# Changing a nanobody against a Krasilnikovia ferredoxin subunit

The target is the nitrite reductase/ring-hydroxylating ferredoxin subunit from Krasilnikovia cinnamomea, possibly just one domain of it.

Target sequence: MLGACSDGDLDADPTETAPSVTDPPAPVATSERPPTPLTTTDEVPVGGGVVVADVLVVQPTAGRFHAFSAVCPHQGGPVRPPINGMMTCSWHNSRFRDGDGTLLSGPARTGLRRIPLRIDGKKILMP

Starting nanobody, numbered sequentially along the chain: EVQLVESGGGLVQAGGSLRLSCVASGIDIGLSIMAWYRQPPGNERDWVATIGVYSTAYADSVKGRFTVSRDNAKNTLYLQMNSLEPEDTATYYCWDYDRDIWGQGTLVTVSS

All structures and outcomes here are computed predictions, and none has been confirmed by experiment.

## 1. I33Q, G52N and Y54A

What happens when the binder takes I33Q in CDR1, with G52N and Y54A in CDR2?

Result: The modelled interface deteriorates sharply, leaving no reliable pose. Binder I33 and G52 only graze the target, but Y54 packs against target D54, G77 and P78 and hydrogen-bonds to the G76 backbone. Losing that ring may matter most, though the changes cannot be separated.

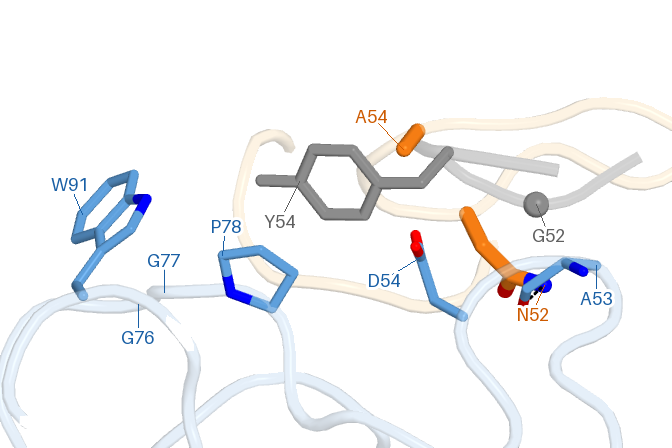
Y54A and G52N near target A53, D54, G76 and P78, with old side chains gray, new ones orange and target residues blue. Dashes in these pictures mark polar contacts in a single prediction; some don't hold up in repeat predictions, and the text doesn't count them.

## 2. I33M and Y97Q

How does the binder fare with I33M in CDR1 and Y97Q in CDR3?

Result: It scores far below the running best and cannot be placed with confidence. Methionine is more flexible than isoleucine, while polar glutamine replaces a ring resting on target M126. Either could loosen hydrophobic packing.

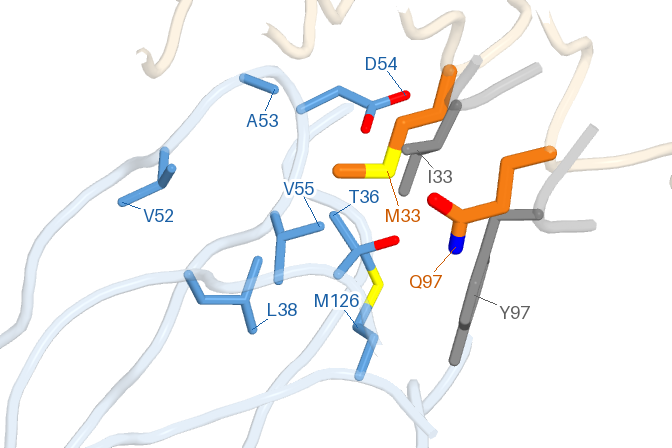
I33M and Y97Q with target A53, V55 and M126.

## 3. V53T, Y54F and S55Y

What do V53T, Y54F and S55Y do together in CDR2?

Result: Predicted binding is greatly reduced, and the pose becomes uncertain. All three original residues hydrogen-bond to target D54 through their backbones. Phenylalanine lacks tyrosine's hydroxyl, and tyrosine is much larger than serine, so lost bonding and crowding are both plausible.

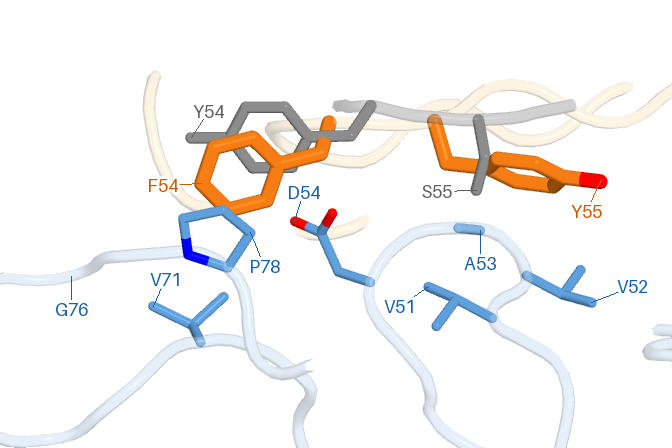
Y54F and S55Y with target A53, D54, G76 and P78.

## 4. Y54P

What does Y54P do on its own?

Result: The modelled interaction gets much weaker, with no dependable arrangement of the chains. Proline has neither an aromatic ring to lay against target G77 and P78 nor a backbone NH to donate. Binder position 54 matters, probably through its side chain, its backbone or both.

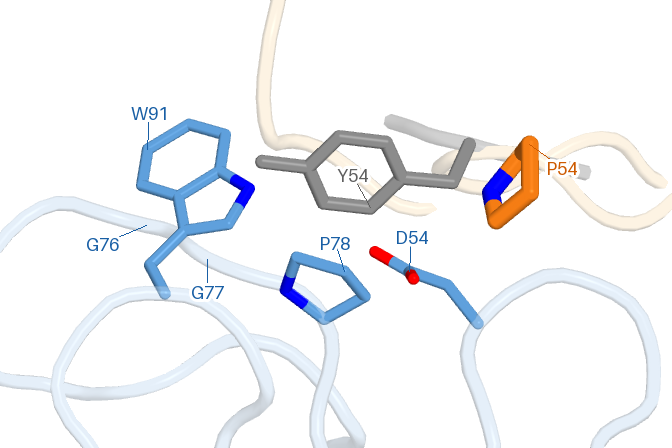
Y54P with target D54, G76, G77 and P78.

## 5. G52S, Y54P and Y97M

What if Y54P comes with G52S in CDR2 and Y97M in CDR3?

Result: The variant scores far below the running best, without a trustworthy pose. Y54P alone does as much, so this step says little about serine near target A53 or methionine near target M126.

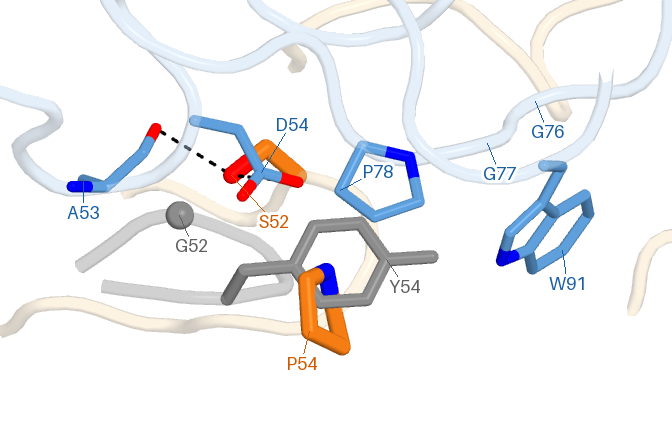
Y54P and G52S with target A53, D54 and P78.

## 6. Y54L and Y97R

How do two binder tyrosines respond to Y54L and Y97R?

Result: The modelled interface deteriorates badly, and its geometry is unresolved. Leucine cannot supply the hydroxyl that presumably bonds to the target G76 backbone. Arginine brings charge to the contact with nonpolar target M126. Either may be responsible.

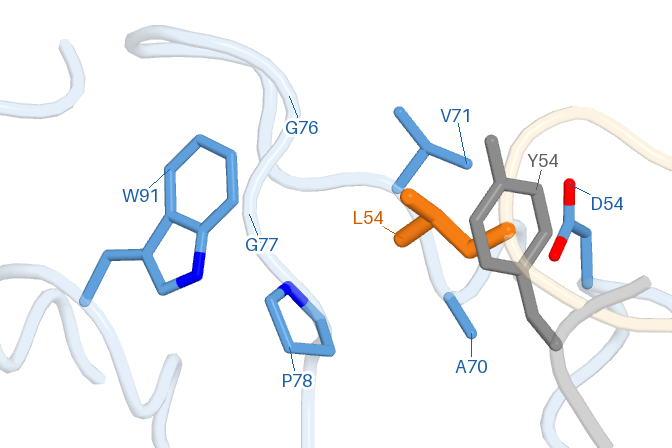
Y54L with target D54, G76, G77 and P78.

## 7. V53R

What follows from V53R, a large, charged side chain in CDR2?

Result: Predicted binding is essentially unchanged, and the running best stays. Arginine keeps valine's backbone hydrogen bond to target D54 but forms no salt bridge with it. This position seems to contribute mainly through its backbone.

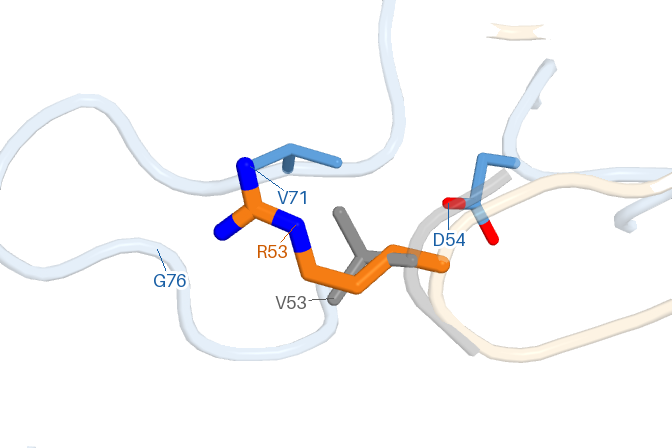
V53R with target D54, V71 and G76.

## 8. G52N, Y97R and R99S

What happens with G52N in CDR2, plus Y97R and R99S in CDR3?

Result: The modelled interaction gets far weaker, and no convincing pose emerges. Binder R99 has no stable target contact to lose. Added bulk beside target A53 and D54, or the missing ring at target M126, are likelier causes, though neither is isolated.

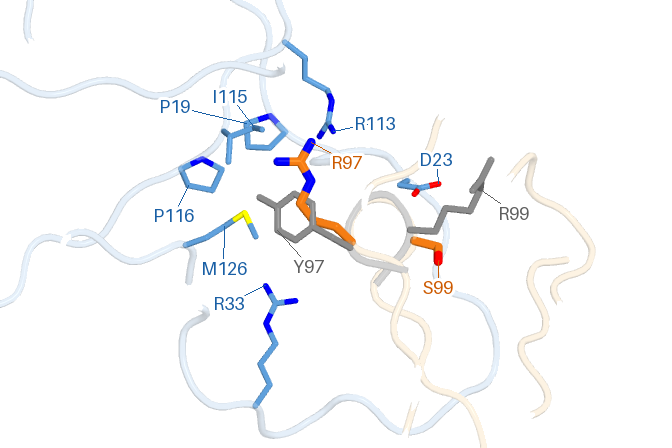
Y97R and R99S, overlaid on the earlier design's pose, with target R33, R113, I115 and M126.

## 9. T56A

What does trimming a CDR2 threonine with T56A do?

Result: The modelled interface improves greatly, and T56A is carried forward in the new running best. Threonine and alanine both just brush target A53, so the contacts do not explain the gain. The smaller side chain may help the loop settle.

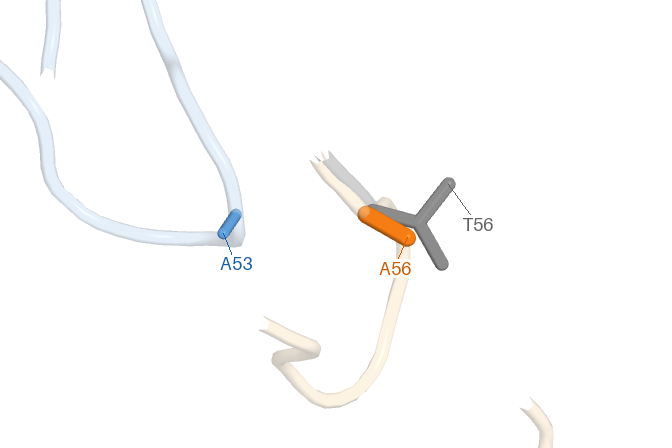
T56A beside target A53.

## 10. T50S and G52S

How do two serines, T50S and G52S, fare in CDR2?

Result: Predicted binding is much reduced, with no clear placement of the binder. T50S removes a methyl group from a residue packed on target A53. G52S adds a side chain where glycine may allow a close approach. Their effects remain entangled.

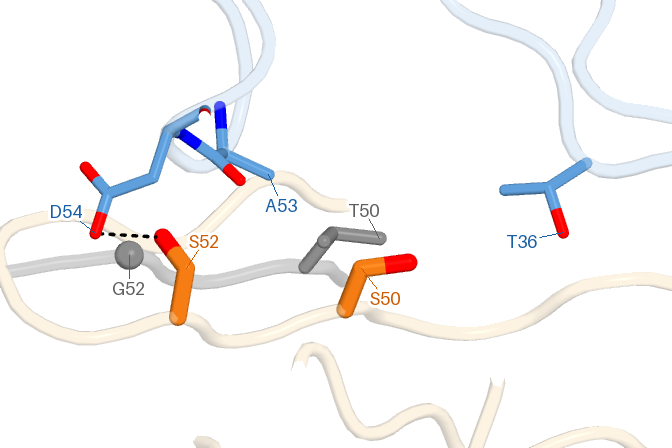
G52S and T50S with target T36, A53 and D54.

## 11. Y54T and D98Q

What comes of pairing Y54T in CDR2 with D98Q in CDR3?

Result: The pair scores far below the running best and gives no credible pose. Threonine is probably too short to cover target G77 and P78. Neutral glutamine cannot keep the salt bridge between binder D98 and target R113.

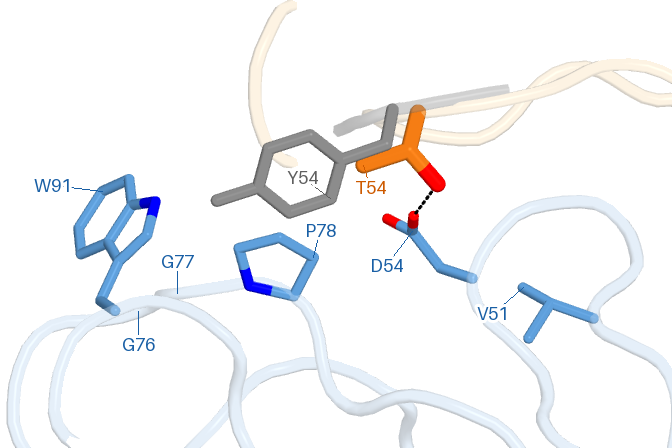
Y54T with target D54, G76, G77 and P78.

## 12. T50Q

What does the longer side chain of T50Q do in CDR2?

Result: The modelled interface deteriorates greatly. Glutamine still packs on target A53, as threonine does, so the contacts leave the drop unexplained. A long polar group may fit this largely nonpolar spot poorly.

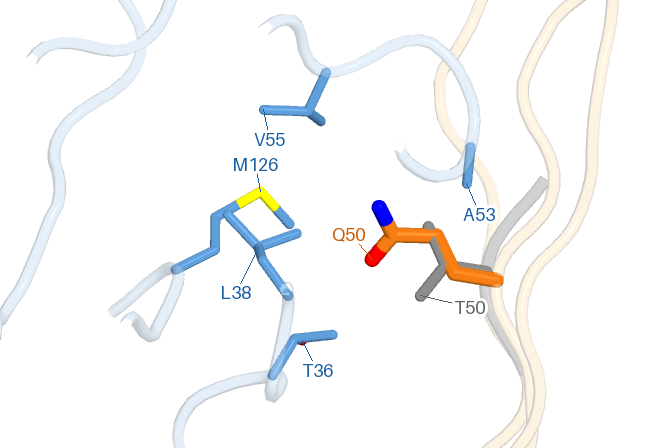
T50Q with target T36, A53, V55 and M126.

## 13. S55A

What happens when S55A removes a hydroxyl from CDR2?

Result: The modelled interaction gets weaker. Serine hydrogen-bonds to the backbone of target A53 and to both the backbone and side chain of target D54, whereas alanine merely skims these residues. Even the bond from the binder's own backbone disappears, suggesting that the hydroxyl helps seat the loop.

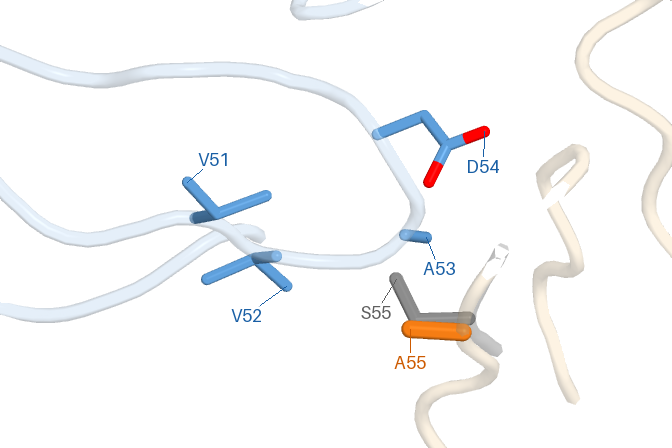
S55A with target V52, A53 and D54.

## 14. G52K and S55W

What if two small CDR2 residues grow, through G52K and S55W?

Result: Predicted binding is heavily reduced, and the binder has no well-defined position. Tryptophan removes serine's hydroxyl, and both changes add bulk beside target A53 and D54. Crowding is a reasonable guess.

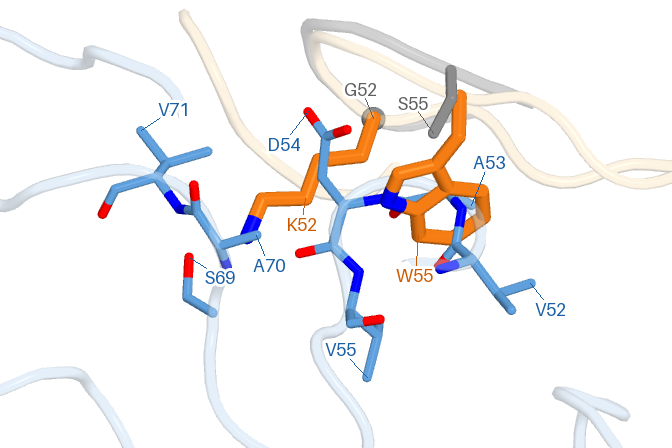
S55W and G52K, overlaid on the earlier design's pose, with target A53, D54 and V55.

## 15. I33L, A57S and Y97W

What do I33L, A57S and Y97W, one in each CDR, do together?

Result: The modelled interface improves, and all three changes join the running best. Leucine packs on target A53, V55 and M126, where isoleucine made only glancing contact. Tryptophan keeps the packing that tyrosine by now has on target I115 and M126, extends it to R33 and P116, and adds a backbone hydrogen bond to R33. Binder S57, like alanine, only grazes target V52 and A53.

Elsewhere, binder W95 gains packing on target P34, and binder D100 on target R33. Binder W102 shifts from target R33 to P34, while binder Y37 loses its hydrogen bond to the P34 backbone. Fuller hydrophobic packing probably explains the gain, but no single change can take the credit.

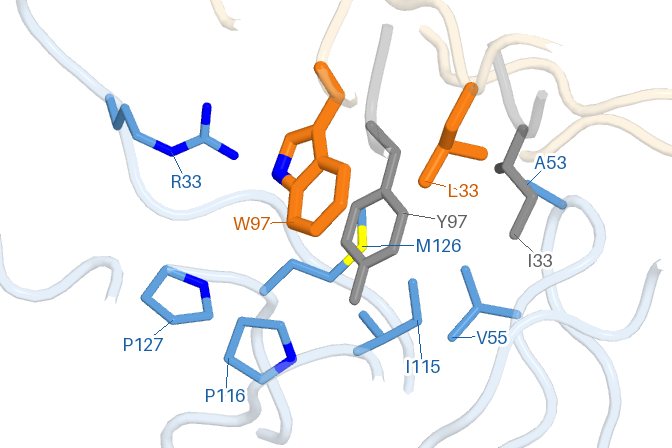
Y97W and I33L with target R33, V55, I115, P116 and M126.

## 16. I29L and L31F

How does CDR1 respond to I29L and L31F?

Result: The variant scores above the running best and replaces it, carrying both changes forward. Binder F31 packs on target V71 and G76, where leucine had no lasting contact, while position 29 has none before or after. Binder L33 loses its packing on target A53, and binder V53 loses a contact with target V71. The new ring plausibly outweighs these losses, though it is not tested alone.

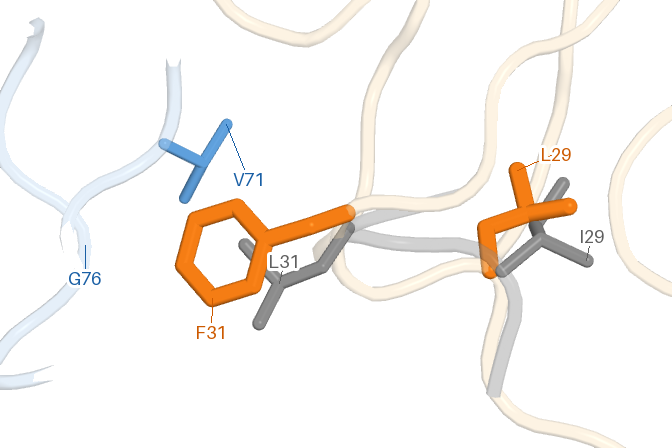
L31F and I29L with target V71 and G76.

## 17. Y54V and D98Q

What happens with Y54V in CDR2 and D98Q in CDR3?

Result: The modelled interaction gets much weaker, leaving the pose in doubt. Valine lacks tyrosine's reach toward target G76, G77 and P78, and glutamine lacks the charge that pairs with target R113. Neither loss is isolated here.

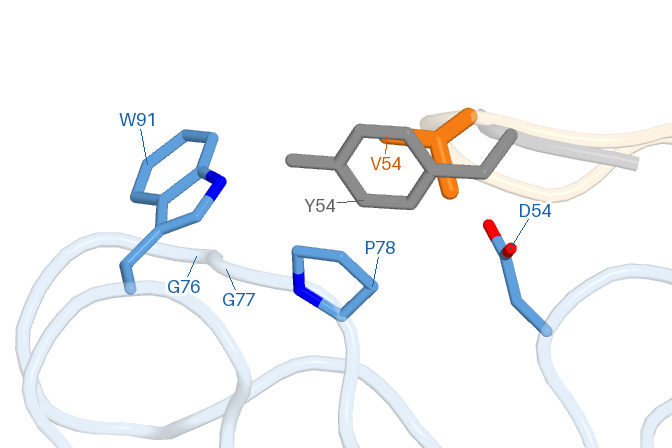
Y54V with target D54, G76, G77 and P78.

## What this target wants from a binder

The overall best comes from step 16 and carries I29L, L31F, I33L, T56A, A57S and Y97W. It scores far above the start, with a confidently predicted interface.

Its sequence: EVQLVESGGGLVQAGGSLRLSCVASGIDLGFSLMAWYRQPPGNERDWVATIGVYSASYADSVKGRFTVSRDNAKNTLYLQMNSLEPEDTATYYCWDWDRDIWGQGTLVTVSS

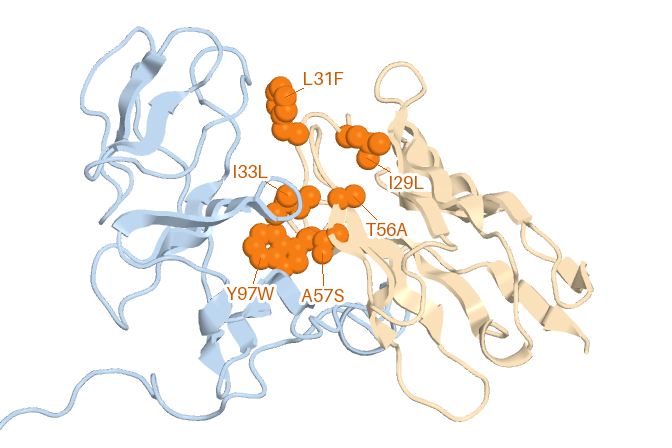
The whole final complex, with the target pale blue, the binder pale orange and the changed side chains as orange spheres.

The predictions favor a CDR2 that hydrogen-bonds closely to the target loop at A53 and D54. Binder S55 supplies a small hydroxyl, Y54 reaches target G76 through P78, and T50 packs on target A53. Binder position 53 accepts valine or arginine, and alanine is preferred to threonine at 56.

Around this, they favor hydrophobic and aromatic side chains: binder F31 on target V71 and G76, L33 on V55 and M126, and W97 across R33, I115, P116 and M126. Binder Y37, W47, W95 and W102 cover the target stretch from R33 to P37. Acidic binder D98 and D100 pair with target R113 and R33, respectively, although their individual importance is untested.

The clearest things to avoid in the binder are proline at 54, glutamine at 50 and alanine at 55. Every variant that replaces Y54, enlarges G52, neutralizes D98 or removes the aromatic ring at 97 also scores far lower, but most of that evidence comes from combined changes.